An arginine projected from a mostly hydrophobic helix of the target, and two aspartates on a 64-residue minibinder reached out to meet it. The target was a deazaflavin-dependent oxidoreductase of the nitroreductase family, from Actinomycetes.

Its sequence was: MADLFVKALQLHQFVYERSGGWVGHRLLFGMPTLLLHSVGRKSGKPRTSALTYGRDGARYLVVASKGGAPTSPAWMHNVLAAPTCEIQVGRDRITVVARKVVPGDPEYDRMWATMNAINHGRYSEYQKKTDRPIPVIALTPNR

The binder began as: PPMTMEELMIELIRNYESIIRFLDEADAAPDADSPEARAEKERTLRRFERIKVSLTDEMLALLQ

Predicted complex (target, then binder):
């Protein structure tokens, strides 16, 4: 089962990218997915991450959970180092500005609830696995 | 009988593999850039997406 899950995620990202967004907007269990295009902070190379997303008004929300690992995912560090980046939502390419939202910020609890509703409470389960407060990254379209 | 989660995952992977083979063939065709070929490619990709959504909806139902 774990091998099938990993393979499905790899194929999903590849197909999402290769199909130009025609296939892949929804992931396993119907979760909406965007492609986040970032630049590797150390390498300078383009990076693409397929992430479950939510909405908060015009903003897109993604969660830097890394499955509850003790360290934050590389994509978060990449976009915080260069906050103007491109996302792809289905077939739409959108320039956004990334902002980190942490527990204690006024918007955090609402955004956290939105994201947990989308992934069936799994981000809250991930938070139990780590002492690191898991941030939400708000992606605001740069009109 | 209803499909198991493992069977659904296998079918999802097979669907992705079929999409990849289709894209390889469609993109290699001599008329790949024609409006007609592009329209047919889009219709085919929409059909694959509908199959994928059906599979992922069944997976979600198993978790409920």
């Amino acid at each position: 089962m774990a091998d099938l899950f990993v393979k499905a995620l790899q194929l999903h990202q590849f197909v999402y990218e290769r199909s130009g967004g025609w296939v892949g907007h929804r992931l396993l269990f119907g979760m909406p997915t965007l492609l986040l295009h970032s630049v590797g902070r150390k390498s300078g190379k383009p990076r693409t991450s397929a992430l479950t997303y939510g909405r908060d008004g015009a903003r897109y929300l993604v969660v830097a959970s890394k499955g509850g690992a003790p360290t934050s995912p590389a994509w978060m560090h990449n976009v915080l180092a260069a906050p103007t980046c491109e996302i792809q939502v289905g077939r739409d390419r959108i320039t956004v500005v990334a902002r980190k939202v942490v527990p204690g910020d006024p918007e955090y609890d609402r955004m956290w609830a939105t994201m947990n509703a989308i992934n069936h409470g799994r981000y809250s389960e991930y938070q139990k696995k780590t002492d690191r407060p898991i941030p939400v990254i708000a992606l605001t379209p740069n009109r | 009988p209803p499909m198991t989660m493992e069977e659904l995952m296998i079918e999802l992977i097979r669907n992705y593999e079929s999409i990849i083979r289709f894209l390889d063939e469609a993109d290699a065709a001599p008329d790949a850039d024609s409006p007609e070929a592009r329209a047919e490619k889009e219709r085919t990709l929409r059909r694959f997406e509908r199959i994928k959504v059906s599979l992922t909806d069944e997976m979600l139902a198993l978790l409920q």

Every structure and every change in binding here was predicted, and none was measured.

The binder's first helix lay along that target helix, with salt bridges to the target's Lys7 and to the arginine, Arg18. Its second helix covered the target loop from Trp22 to Phe29. Each design was made from the best so far, the incumbent.

The first design put tryptophan in place of Thr56, which rested on target Leu28. It was predicted to bind more weakly. No reliable pose emerged, though the large ring may have crowded the loop.

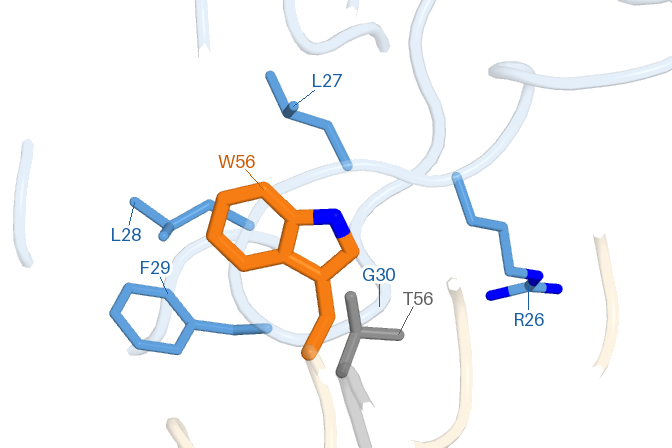
Tryptophan (orange) in place of Thr56 (gray), with target Arg26 through Gly30 in blue. Throughout, dashed lines are the polar contacts of just the one model drawn; the text follows the consensus of the predictions, so the two can differ.

Next came aspartate in place of Leu23, a first-helix residue lying against target Arg18. Predicted binding weakened, and the binder's placement was uncertain. A possible charge pair perhaps could not repay the loss of leucine's packing.

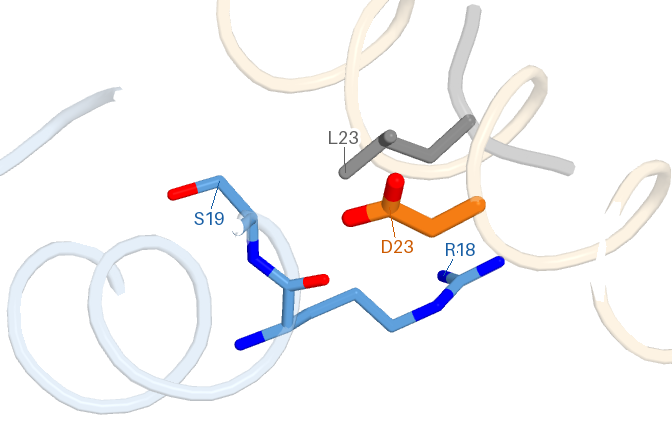
Aspartate in place of Leu23, overlaid on the earlier pose, near target Arg18 and Ser19.

Valine in place of Glu17, the salt-bridge partner of target Lys7, was combined with histidine in place of Leu23, beside target Arg18. This design was predicted to bind more weakly. It had no dependable pose, and neither substitution could be blamed alone.

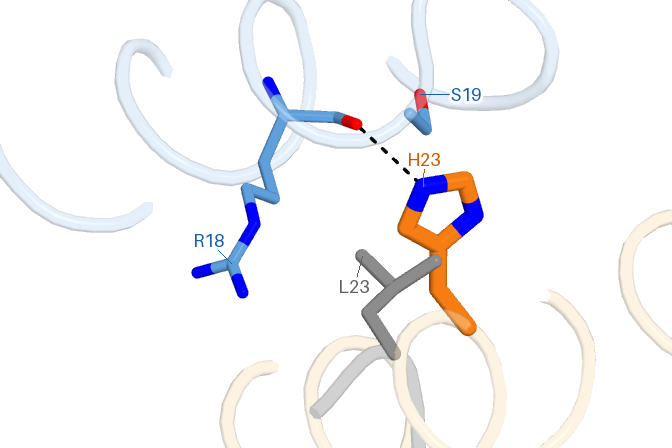
Histidine in place of Leu23, beside target Arg18 and Ser19.

Lysine in place of Ile19 changed a residue nestled against target Val15 and Val23. The prediction was for weaker binding. The geometry was unresolved, but burying a charge between two valines would probably be costly.

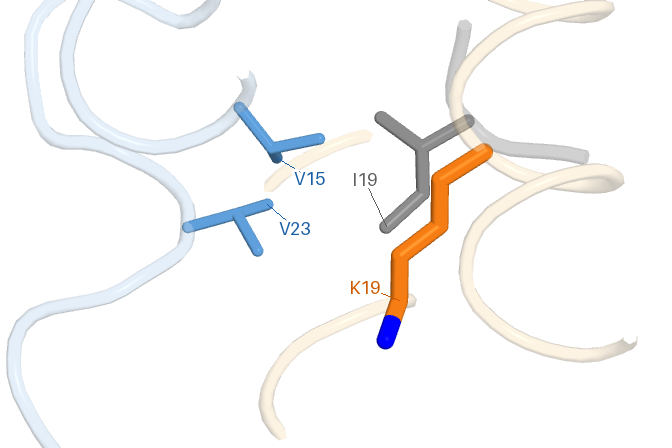
Lysine in place of Ile19, overlaid on the earlier pose, with target Val15 and Val23.

With phenylalanine in place of Ile20, which touched target Phe14 and Val15, the binder was predicted to bind more weakly. It could not be placed with confidence. Both side chains are hydrophobic, so shape may have been the difficulty.

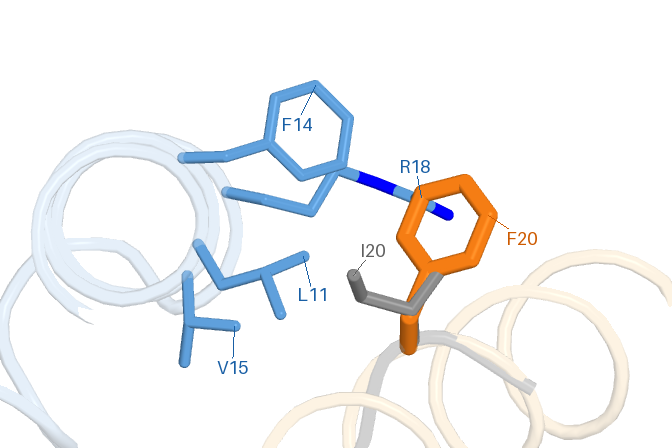
Phenylalanine in place of Ile20, among target Leu11, Phe14, Val15 and Arg18.

Another design had tyrosine in place of Asp24, which paired with target Arg18, and valine in place of Arg46, which leaned on target Trp22. Modelled binding was weaker, with no trustworthy pose. Removing either the acid or the long side chain beside the tryptophan could have mattered.

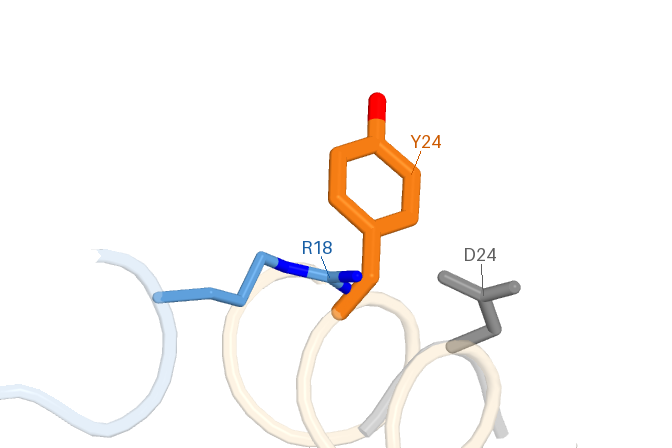
Tyrosine in place of Asp24, overlaid on the earlier pose, facing target Arg18.

Tryptophan in place of Asp24 altered that partner of target Arg18 alone. It too was predicted to bind more weakly. The contacts were uncertain, but a ring was apparently a poor exchange for a salt bridge.

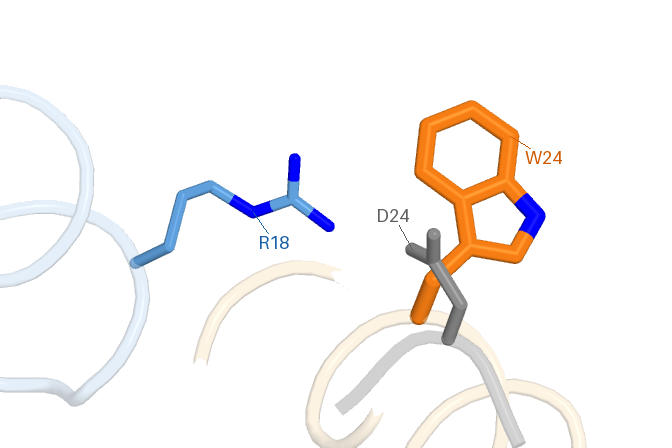
Tryptophan in place of Asp24, facing target Arg18.

Glutamate in place of Leu23 returned to the residue lying along target Arg18. Expected binding fell, and no clear arrangement emerged. An acid seemed unsuitable here even with more reach than aspartate.

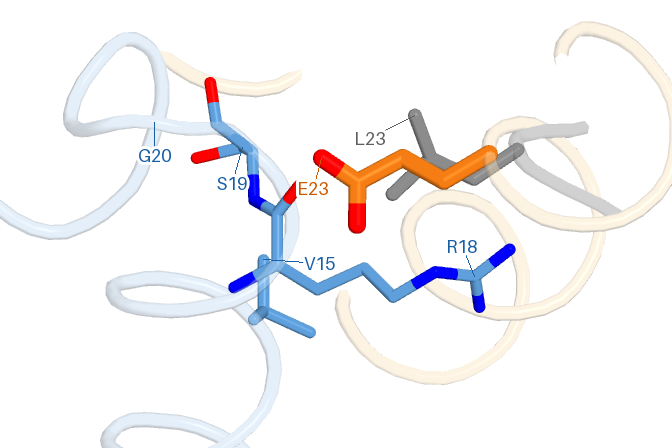
Glutamate in place of Leu23, overlaid on the earlier pose, near target Val15, Arg18 and Ser19.

Phenylalanine in place of Leu23 and asparagine in place of Asp24 changed two neighbors of target Arg18 together. The pair was predicted to bind more weakly. Without a settled pose, added bulk and lost charge both remained plausible causes.

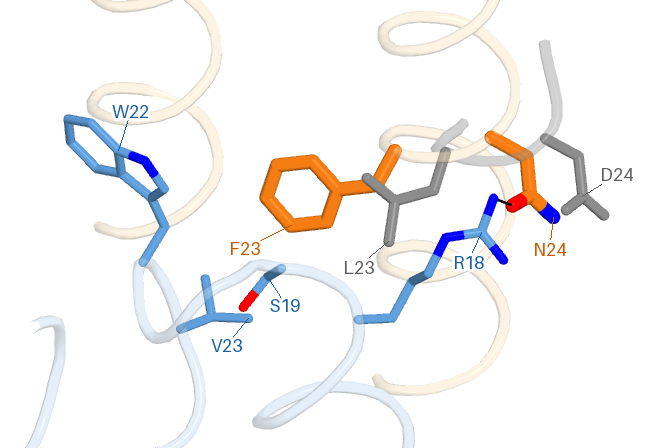
Phenylalanine in place of Leu23 and asparagine in place of Asp24, near target Arg18, Ser19, Trp22 and Val23.

Tyrosine in place of Leu23, again at the contact with target Arg18, gave weaker predicted binding and an uncertain pose. Acids and rings had both fared poorly here, suggesting that leucine's modest, nonpolar shape suited the arginine's carbon stem.

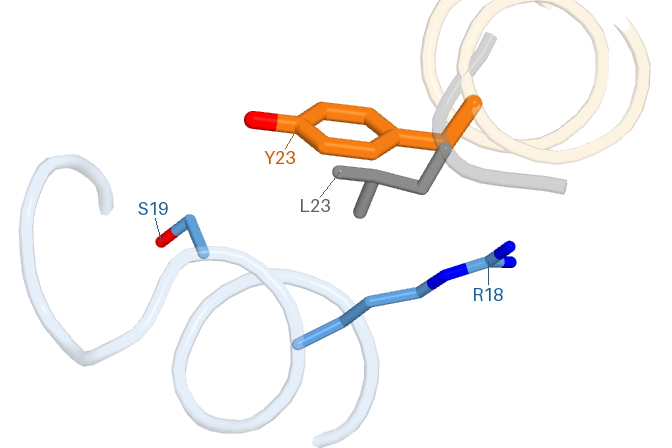
Tyrosine in place of Leu23, beside target Arg18 and Ser19.

On the second helix came asparagine in place of Glu49, which touched target Val23 and hydrogen-bonded to the backbone of target Gly24. This design was predicted to bind far more tightly and became the incumbent. Asparagine kept the valine contact without the hydrogen bond. The contacts did not explain the gain, though a shorter, neutral side chain may have been easier to bury against the loop.

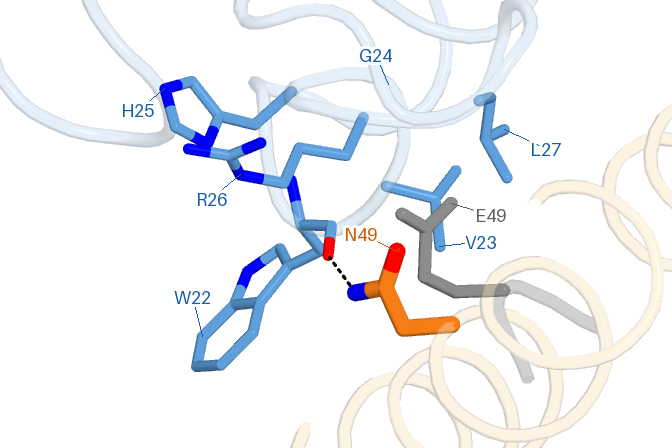
Asparagine in place of Glu49, along target Trp22 through Leu27.

With Asn49 carried forward, the next design put glycine in place of Thr56, which now sat against target Phe29 and Gly30. It was predicted to bind more weakly. Glycine only grazed Phe29, so lost packing may have been responsible.

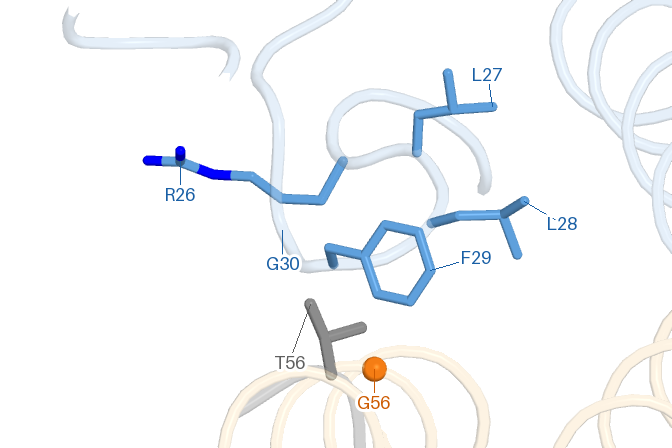
Glycine in place of Thr56, beside target Arg26 through Gly30.

Lysine in place of Glu6 reversed a charge on the first helix, where it met target Leu4. Predicted binding was far weaker. The lysine touched target Met1 and Leu4, while binder Met59 lost its hold on target Phe29. The reversal may have shifted how this end of the binder sat.

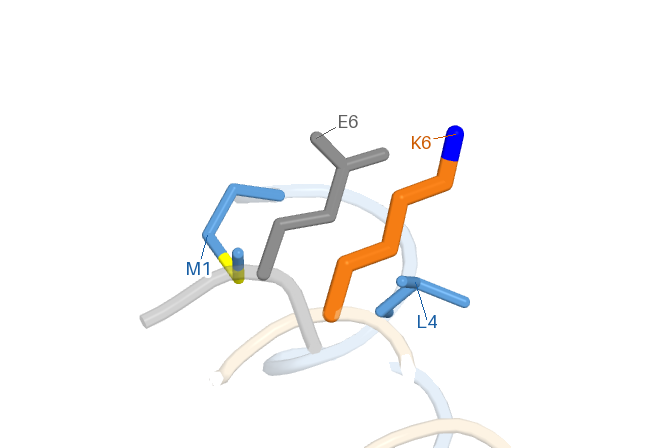
Lysine in place of Glu6, with target Met1 and Leu4.

Then came leucine in place of Lys52, which in the incumbent lay against target Leu27. Predicted to bind far more tightly, this design took over as incumbent. The leucine met target Val23, which binder Asn49 released, and binder Met9 gained a contact with target Leu28. An uncharged side chain probably suited this greasy stretch of loop better.

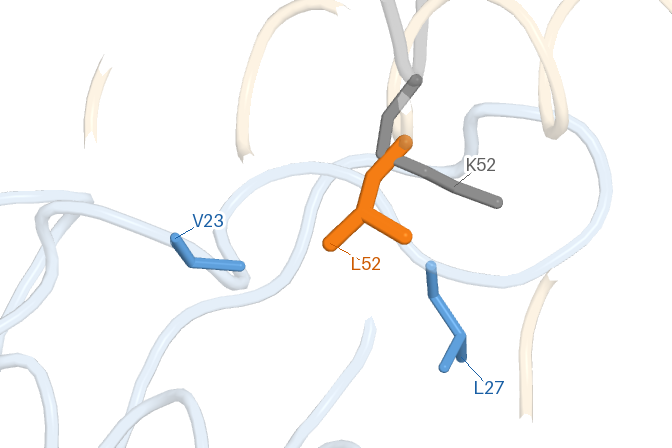
Leucine in place of Lys52, with target Val23 and Leu27.

Onto Asn49 and Leu52 were added tyrosine in place of Asp24, the partner of target Arg18, and isoleucine in place of Glu42, which touched target Trp22. The result was predicted to bind far more weakly. Isoleucine stayed on Trp22, but tyrosine found no lasting contact. Binder Leu23 lost its backbone hydrogen bond to Arg18, although binder Leu12 reached target Leu28. The missing salt bridge was a likely cause, in keeping with earlier changes at Asp24, but was not isolated here.

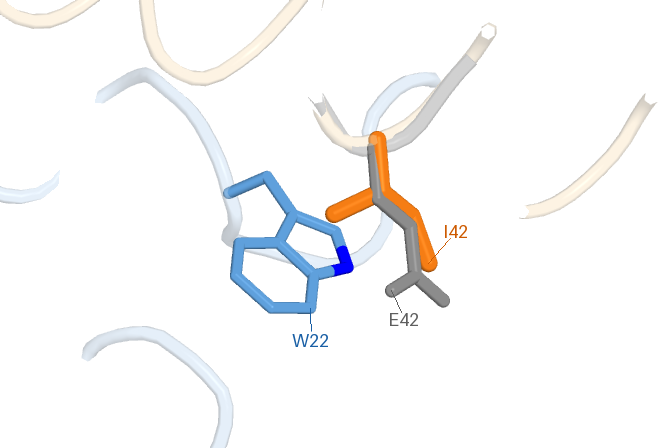
Isoleucine in place of Glu42, against target Trp22.

Phenylalanine in place of Tyr16, which contacted target Leu11, His12 and Val15, was paired with glycine in place of Thr56, by now only skimming target Arg26 through Gly30. This design was predicted to bind more tightly and became the incumbent. Phenylalanine kept the tyrosine's contacts and added target Leu27, while glycine just brushed the loop. Binder Met9 traded target Leu28 for Phe29, binder Leu12 took up Leu28, and binder Asn49 regained target Val23. Dropping the hydroxyl may have let the ring settle among nonpolar neighbors, and threonine perhaps had less packing to lose than before. Neither substitution could be credited alone.

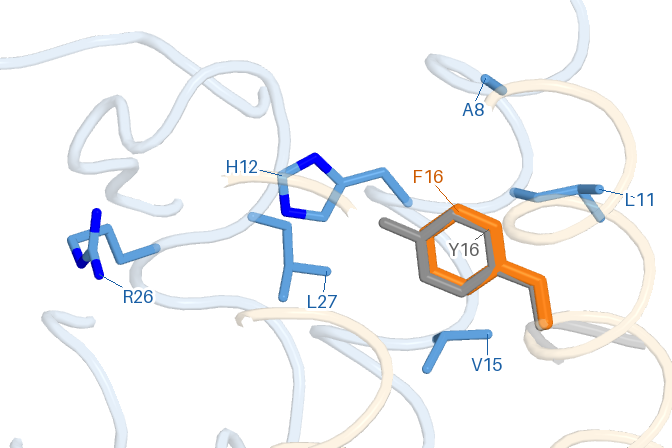
Phenylalanine in place of Tyr16, among target Leu11, His12, Val15 and Leu27.

That design, carrying Phe16, Asn49, Leu52 and Gly56, was the best overall. It had a confidently modelled interface and was predicted to bind far more tightly than the start.

Its sequence was: PPMTMEELMIELIRNFESIIRFLDEADAAPDADSPEARAEKERTLRRFNRILVSLGDEMLALLQ

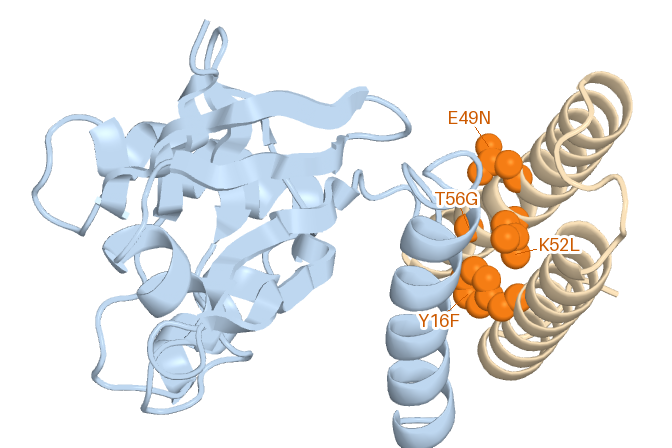
The whole final complex, with the target pale blue, the binder pale orange and the side chains changed from the start as orange spheres.

So what did this target want? The predictions favored a hydrophobic face on the binder's first helix, with Met9, Ile13, Phe16, Ile19 and Ile20 along the target helix. Acids flanked that face, Glu17 for target Lys7 and Asp24 and Asp27 for target Arg18, with binder Leu23 against the same arginine. On the second helix, Leu45 covered target Trp22 and Val23, and Met59, Leu60 and Leu63 gathered around target Phe29, though these binder positions were never varied.

The largest predicted gains came from removing binder charges facing the loop, with a small neutral amide at 49 and an aliphatic side chain at 52. Glycine at 56 was favored only in the company of Phe16 and Leu52. The predictions argued against lysine at 6 or 19, large rings at 20 or 56, acids or rings at 23, and giving up the acid at 24, with the caution that many of those designs yielded no reliable pose to show why.